Q: What surface of the target does this binder cover? The target is the archaeal chemotaxis protein CheW, and the design is a 93-residue minibinder.

Target: MMSSDILNLLLFKLEMSDGNTEYYAVDVNKIYEIRAMEKVTRVPDARIISGIMNLRGKIISVVDIKNILGYNSSVEPKRILIADVNGTMLGLMVDDVEQVAKVASDNIELNASILDNVPYIKGIIKMQDKLVVYLDIDKLFDMKGGVG

Starting binder: SDEFDEQIINFFLNIAKLYEEYKEYYKNDPDELDEYIDLIKEALAYDYYDDKYEFLGYYGPYYYYYGYYDYVSEEIREKYREALELFEELKAQ

Here is the predicted structure of the unmutated complex.
Amino acid sequence: MMSSDILNLLLFKLEMSDGNTEYYAVDVNKIYEIRAMEKVTRVPDARIISGIMNLRGKIISVVDIKNILGYNSSVEPKRILIADVNGTMLGLMVDDVEQVAKVASDNIELNASILDNVPYIKGIIKMQDKLVVYLDIDKLFDMKGGVG
Amino acid sequence: SDEFDEQIINFFLNIAKLYEEYKEYYKNDPDELDEYIDLIKEALAYDYYDDKYEFLGYYGPYYYYYGYYDYVSEEIREKYREALELFEELKAQ
Repeated sequence: MMSSDILNLLLFKLEMSDGNTEYYAVDVNKIYEIRAMEKVTRVPDARIISGIMNLRGKIISVVDIKNILGYNSSVEPKRILIADVNGTMLGLMVDDVEQVAKVASDNIELNASILDNVPYIKGIIKMQDKLVVYLDIDKLFDMKGGVG
Repeated sequence: SDEFDEQIINFFLNIAKLYEEYKEYYKNDPDELDEYIDLIKEALAYDYYDDKYEFLGYYGPYYYYYGYYDYVSEEIREKYREALELFEELKAQ
């Protein structure tokens, strides 16, 4: 066995209106819980924030991650990830959750051009039947979100 | 986390201001204000100090993992009540 760090990643998918599916991963330690999709109360001035929801007496902001990534899709999200984003609890709507996977760090492909141009991508993970984009959600929200 | 709580409170106050300024429009589409009222009522109805939830809060998975000690402060809950009262007054007009 080669010596490498083992990452615990939550894999999820985003579905496009044309039927294409894209796969993403985040560090599982950023995720407090996973909930089924619930009614989200709309926010009229919705640049990044899709809405707000009641999480056990705390009203929190909810973001459809497809919007922050710049996708337009009519596919209804099926899951909400309650996540730590830059020390703040947010709900992240995703289209579905796949699994938690253990990934050796040397299986994560890093491309200097990608890292320079899309710094919220930590790398690409090649799985048996799909490519998975490994996200830094803190950087993603710092660069595109401005939530807060 | 207090920044997000205050932003949500400010959002509610801005919504109330817009509703007052454009109430003829909202009279023809009344459901949006009801959604905010219901959301706030549901949040206020949650009882952190119910004996069952207080006990689970020390050893339950949600409270254990996050230390639900980052619960909504009474100061923020009072602001939820103020927003709710304002929304209910506006709706009654």

A: It covers a largely hydrophobic patch of strands and loops around CheW Ile52, Ile59 and Ile60. Every structure and binding effect described here is computed, not measured. Each mutant carries substitutions in the binder and is compared with the baseline, the best design so far.

Q: What comes of p.Leu39Met with p.Tyr66Ile?

A: Leu39, in helix 2, rests on target Ile52, Met53, Asn54 and Ile59; loop residue Tyr66 has no stable partner. The mutant underperforms in silico, with no reliable placement. Flexible methionine may fit the patch less well, but its effect is not isolated.

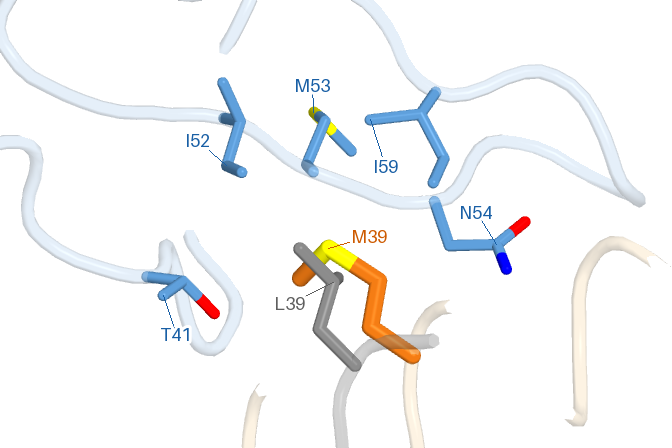
p.Leu39Met near target Ile52 and Ile59, with the old side chain gray, the new one orange and target residues blue. The close-ups each come from a single predicted structure, whose polar contacts are dashed; a bond that most other predictions lack is treated as absent in the text.

Q: And p.Phe4Glu with p.Tyr80Phe?

A: Phe4, just before helix 1, lies against target Thr88 and Leu90. Tyr80, in helix 3, contacts target Ile59 and hydrogen-bonds to its backbone. This pair is inferior by the score, and its docking is uncertain. Charge beside a nonpolar surface, loss of the hydroxyl, or both could be responsible.

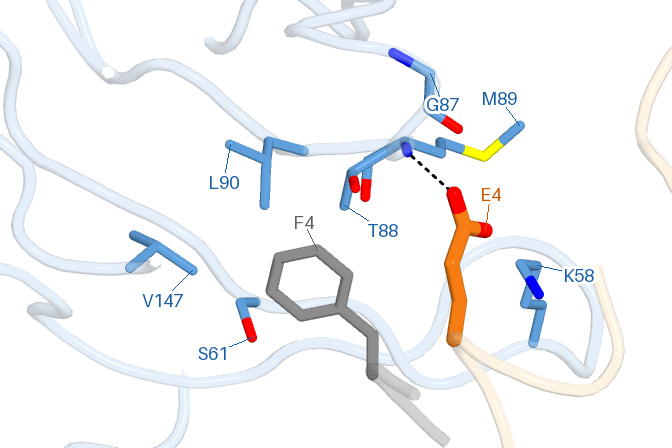
p.Phe4Glu beside target Thr88 and Leu90.

Q: What about p.Glu35Ser and p.Ala43Lys?

A: In helix 2, Glu35 grazes target Thr41, while Ala43 sits against target Gly57 and Ile59. The mutant underperforms in silico. No dependable arrangement emerges, perhaps because lysine needs more room than alanine's site offers.

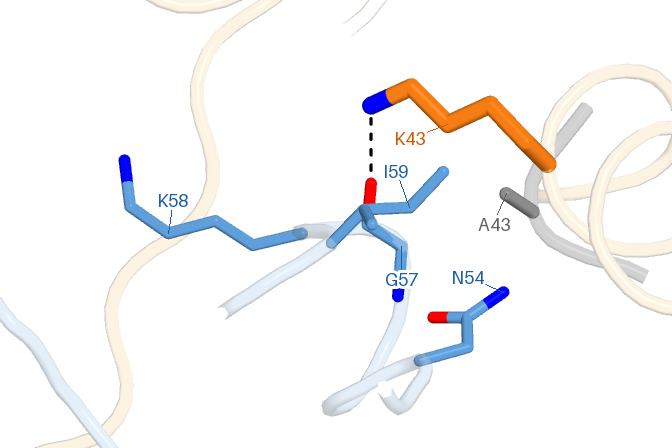
p.Ala43Lys beside target Gly57 and Ile59.

Q: How do p.Gln7Phe and p.Tyr36Leu fare?

A: Gln7, in helix 1, makes no lasting contact; Tyr36, in helix 2, leans on target Thr41. The mutant is superior by the score and becomes the baseline. Phe7 brushes target Ile49, and Leu36 brushes target Thr41 and Ile52. The binder shifts, bringing its Phe4 onto target Ile48 and its Tyr22 and Tyr25 onto target Pro44, while its Asp5 loses a salt bridge to target Lys58. Broader nonpolar coverage may explain the gain.

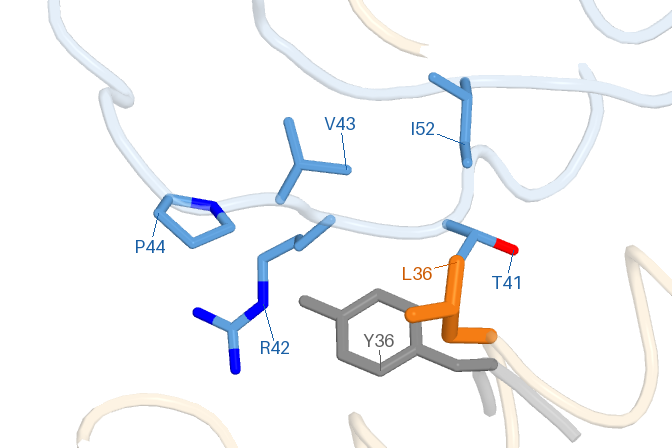
p.Tyr36Leu near target Thr41 and Ile52.

Q: What happens with p.Asp5Glu, p.Tyr71Ile and p.Tyr80Ala?

A: Asp5 in helix 1 and Tyr71 in a loop lack steady partners here, whereas Tyr80 still holds target Ile59. The result is far inferior by the score and cannot be placed reliably. Losing Tyr80's ring and hydrogen bond is a plausible cause.

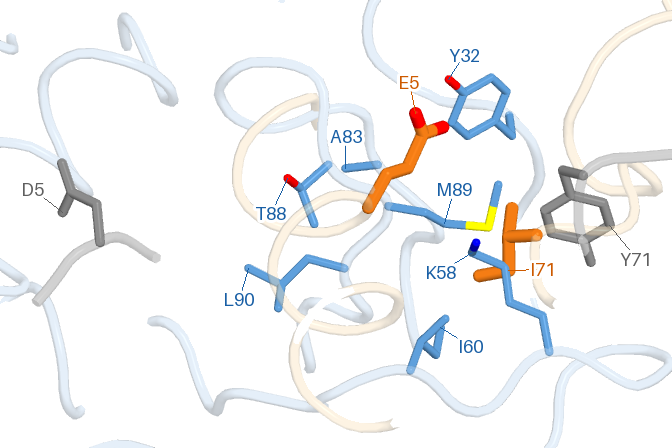
p.Asp5Glu and p.Tyr71Ile with target Tyr32, Lys58 and Thr88.

Q: And p.Glu3Tyr, p.Leu56Glu and p.Tyr58Pro?

A: None of these loop residues consistently touches CheW. The mutant outperforms the baseline in silico, so all three carry forward. In a shifted pose, Tyr3 meets target Ile49 and hydrogen-bonds to the backbone of target Arg47. Glu56 grazes target Ile34, Pro58 has no stable contact, and binder Phe4 gains target Val63 and Phe141. The amino-terminal end seems better anchored.

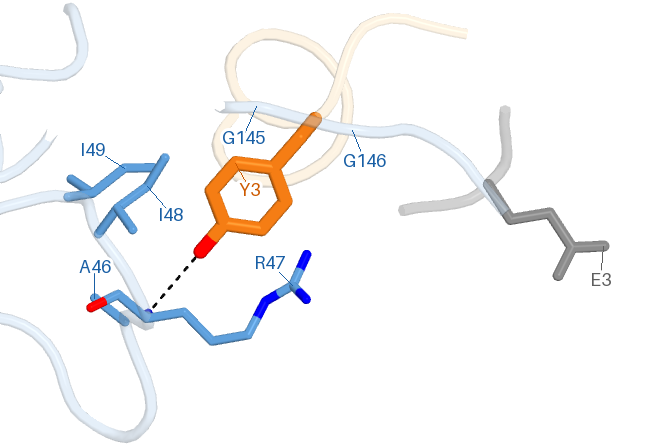
p.Glu3Tyr beside target Arg47 and Ile49.

Q: What do p.Ile8Val, p.Phe55Tyr and p.Asp70Val do?

A: Ile8, in helix 1, skims target Ile52, Ile59, Ile60 and Ser61. In the loop, Phe55 contacts target Glu33 and Asp70 grazes target Lys58. By the score this mutant is superior, making it the baseline. Val8 settles onto target Ile59, Ile60 and Ser61, Tyr55 keeps the same partner, and Val70 covers target Leu55, Lys58 and Met89. Binder Phe4 gains a backbone hydrogen bond to target Ser61, and binder Tyr68 bonds to target Glu33. The compact, nonpolar valines probably fit more snugly.

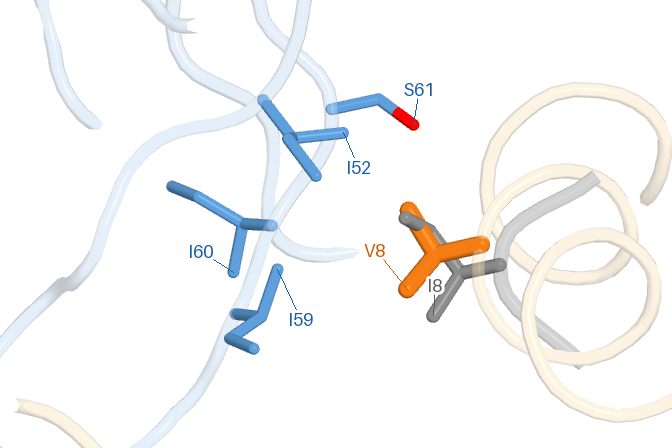
p.Ile8Val near target Ile59, Ile60 and Ser61.

Q: How about p.Asp5Met, p.Phe7Gly and p.Leu39Met?

A: Asp5 touches target Thr88; Phe7 now covers target Val43, Ala46 and Ile49; Leu39 meets target Thr41 and Ile52 through Asn54. In silico, the mutant underperforms. The binder moves, with Met5 reaching target Phe141 and Met39 keeping most of leucine's partners, but Gly7 only skims target Ile49. Glycine likely leaves a gap and loosens the helix.

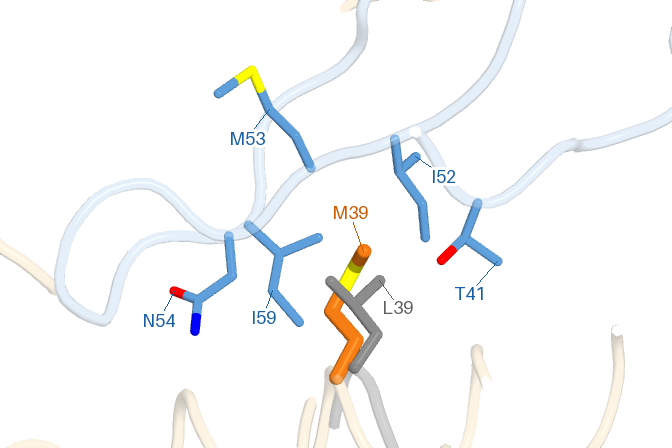
p.Leu39Met beside target Ile52, Met53 and Asn54.

Q: What follows from p.Val8Tyr, p.Glu32Tyr and p.Glu56Trp?

A: Val8 sits on target Ile59 through Ser61, Glu32 in helix 2 contacts target Arg42, and Glu56 pairs backbone to backbone with target Ile34. The combination is inferior by the score. Tyr32 adds a hydrogen bond to target Arg42's backbone, but Tyr8 hardly reaches target Ile59 and Trp56 loses contact. Tyrosine may be too bulky for position 8.

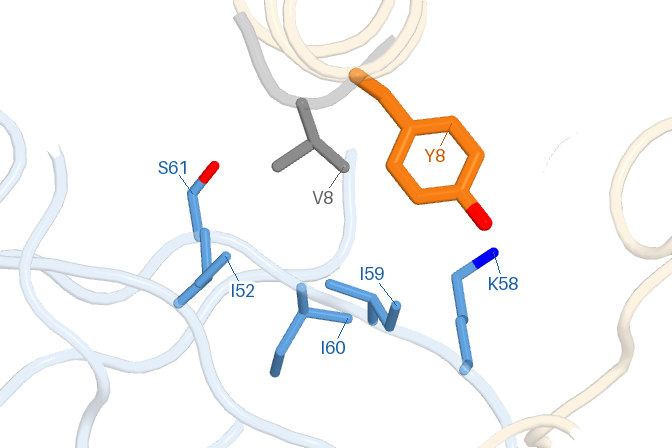
p.Val8Tyr near target Ile59 and Ile60.

Q: And p.Phe7Leu with p.Val72Tyr?

A: Phe7 spans target Val43, Ala46 and Ile49, and loop residue Val72 rests on target Lys58. This mutant underperforms heavily in silico. As the pose shifts, Leu7 meets target Ile49 and Phe141, Tyr72 only grazes the lysine, and binder Phe4 leaves target Leu90. Either change in shape could unsettle the fit.

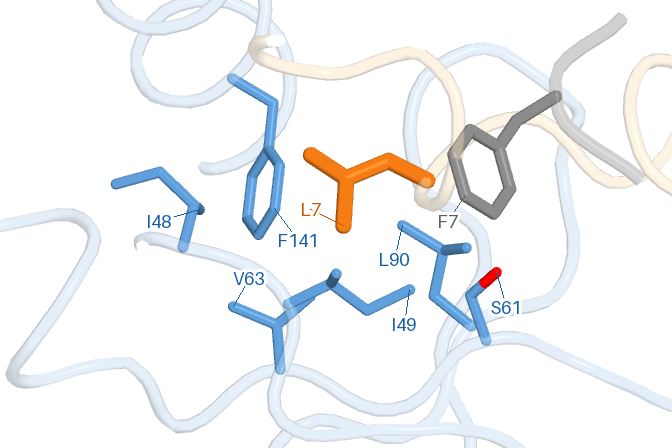
p.Phe7Leu with target Ile49 and Phe141.

Q: What of p.Phe7Ile, p.Tyr71Trp and p.Tyr80Asp?

A: Phe7 has those same partners, Tyr71 brushes target Lys58, and Tyr80 holds target Ile59. By the score, the mutant is inferior. The binder slides, leaving Ile7, Trp71 and Asp80 only faint contact with target Ile49, Lys58 and Ile59, respectively. New contacts along helix 1 apparently cannot make up for the rings lost at positions 7 and 80.

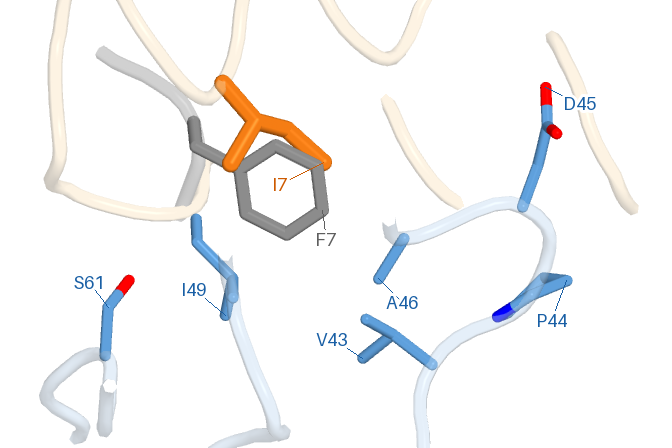
p.Phe7Ile near target Val43, Ala46 and Ile49.

Q: How do p.Asp2Asn and p.Leu13Ser compare?

A: Neither Asp2, near the chain's start, nor Leu13, in helix 1, has a steady partner. The mutant outperforms in silico and is the new baseline. Asn2 lightly touches target Asn86 and Asp142, while Ser13 stays off the interface. Binder Asp5 gains a hydrogen bond to target Thr88, and binder Phe4 loses its bond to target Ser61. Removing negative charge near target Asp142 may help, though the contacts offer no clear explanation.

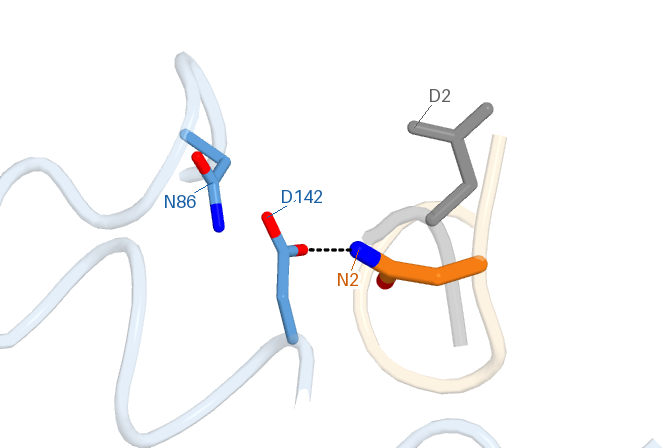
p.Asp2Asn near target Asn86 and Asp142.

Q: What about p.Glu35Asp with p.Ile40Leu?

A: In helix 2, Glu35 now contacts target Lys39 and Ile40 skims target Ile59. The score is essentially unchanged, so the baseline stays. Asp35 forms a salt bridge with that lysine and Leu40 sits closer against that isoleucine, yet the added contacts bring no evident benefit.

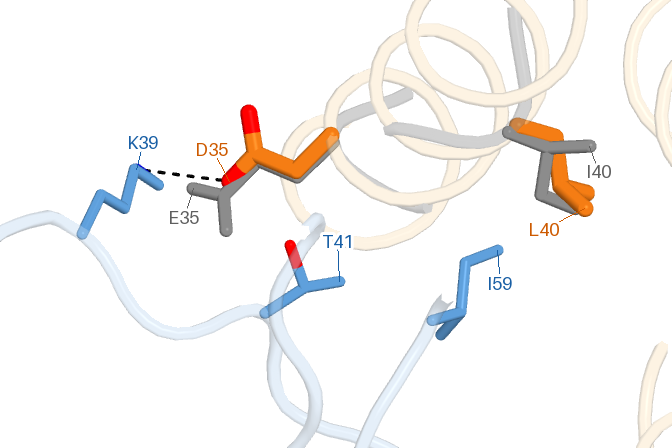
p.Glu35Asp and p.Ile40Leu with target Lys39 and Ile59.

Q: And p.Tyr26Asp, p.Ala43Arg and p.Tyr55Lys?

A: Tyr26, in helix 1, lies on target Pro44, Ala43 on target Gly57 and Ile59, and Tyr55 on target Glu33. The mutant is far inferior by the score, with no trustworthy docking. Arginine may crowd position 43, as suspected for lysine, although two aromatic rings also disappear.

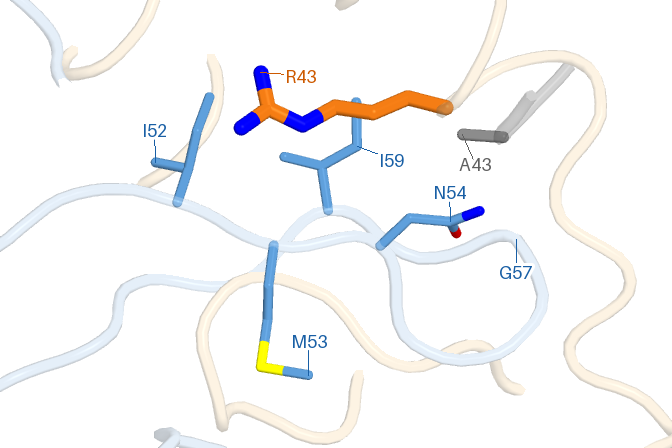
p.Ala43Arg beside target Gly57 and Ile59.

Q: How do p.Ile40Leu, p.Glu42Asp and p.Tyr65Asp fare?

A: Ile40 grazes target Ile59, nearby Glu42 grazes target Asn54, and loop residue Tyr65 has no regular partner. In silico, the mutant is about level with the baseline and is not kept. Leu40 again meets target Ile59, while the aspartates remain peripheral, which may be why they are tolerated.

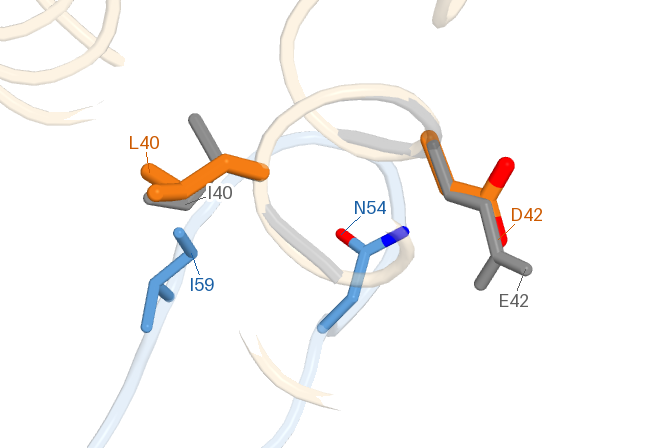
p.Ile40Leu and p.Glu42Asp with target Asn54 and Ile59.

Q: What comes of p.Glu35Asp, p.Ile40Leu and p.Glu85Ala?

A: Glu35 rests on target Lys39, Ile40 brushes target Ile59, and Glu85, in helix 3, makes no stable contact. The mutant is comparable by the score, leaving the baseline in place. Asp35's salt bridge and Leu40's packing return, Ala85 stays unengaged, and binder Glu32 forms a salt bridge with target Arg42. Such ion pairs may only just repay the cost of shedding water.

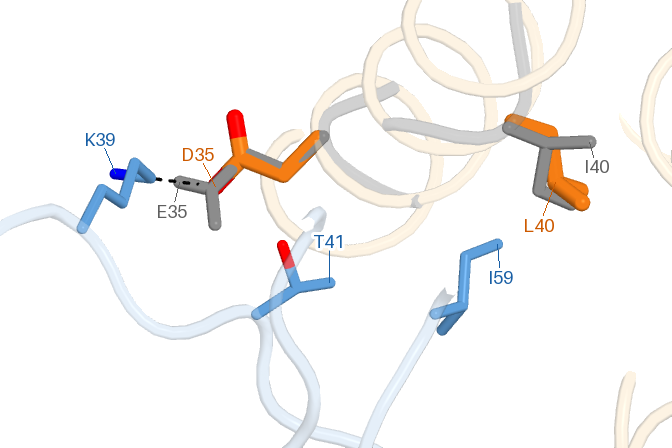
p.Glu35Asp and p.Ile40Leu near target Lys39, Thr41 and Ile59.

Q: Which design is best overall?

A: It carries p.Asp2Asn, p.Glu3Tyr, p.Gln7Phe, p.Ile8Val, p.Leu13Ser, p.Tyr36Leu, p.Phe55Tyr, p.Leu56Glu, p.Tyr58Pro and p.Asp70Val. It is far superior to the start by the score, and its interface is predicted with confidence.

Final binder: SNYFDEFVINFFSNIAKLYEEYKEYYKNDPDELDELIDLIKEALAYDYYDDKYEYEGPYGPYYYYYGYYVYVSEEIREKYREALELFEELKAQ

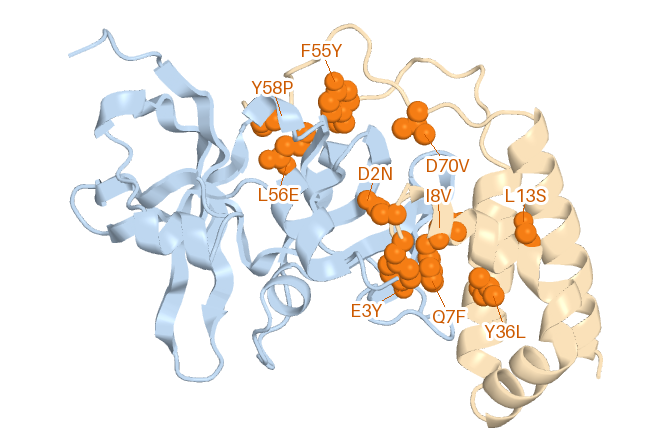
The final complex, with CheW pale blue, the binder pale orange and side chains that differ from the start as orange spheres.

Q: So what does CheW want from a binder?

A: The predictions favor closely fitted nonpolar side chains, although grouped substitutions leave individual credit uncertain. Aromatic binder residues Tyr3, Phe4 and Phe7 surround target Ile49, while binder Phe11, Tyr22, Tyr25 and Tyr26 cover target Pro44. Around target Ile52 and Ile59, the favored binder residues are compact Val8, branched Leu39, small Ala43 and hydrogen-bonding Tyr80. The binder's long loop extends the interface, with Tyr55, Glu56 and Tyr68 along target Glu33 and Ile34, and binder Val70 and Val72 against target Lys58.

Designs fare worse in the predictions when they include loss of the binder's ring at position 4 or 7, any tested replacement of Tyr80, tyrosine at 8 or 72, methionine at 39, or a long, charged residue at 43. Extra salt bridges from helix 2 bring no clear predicted gain.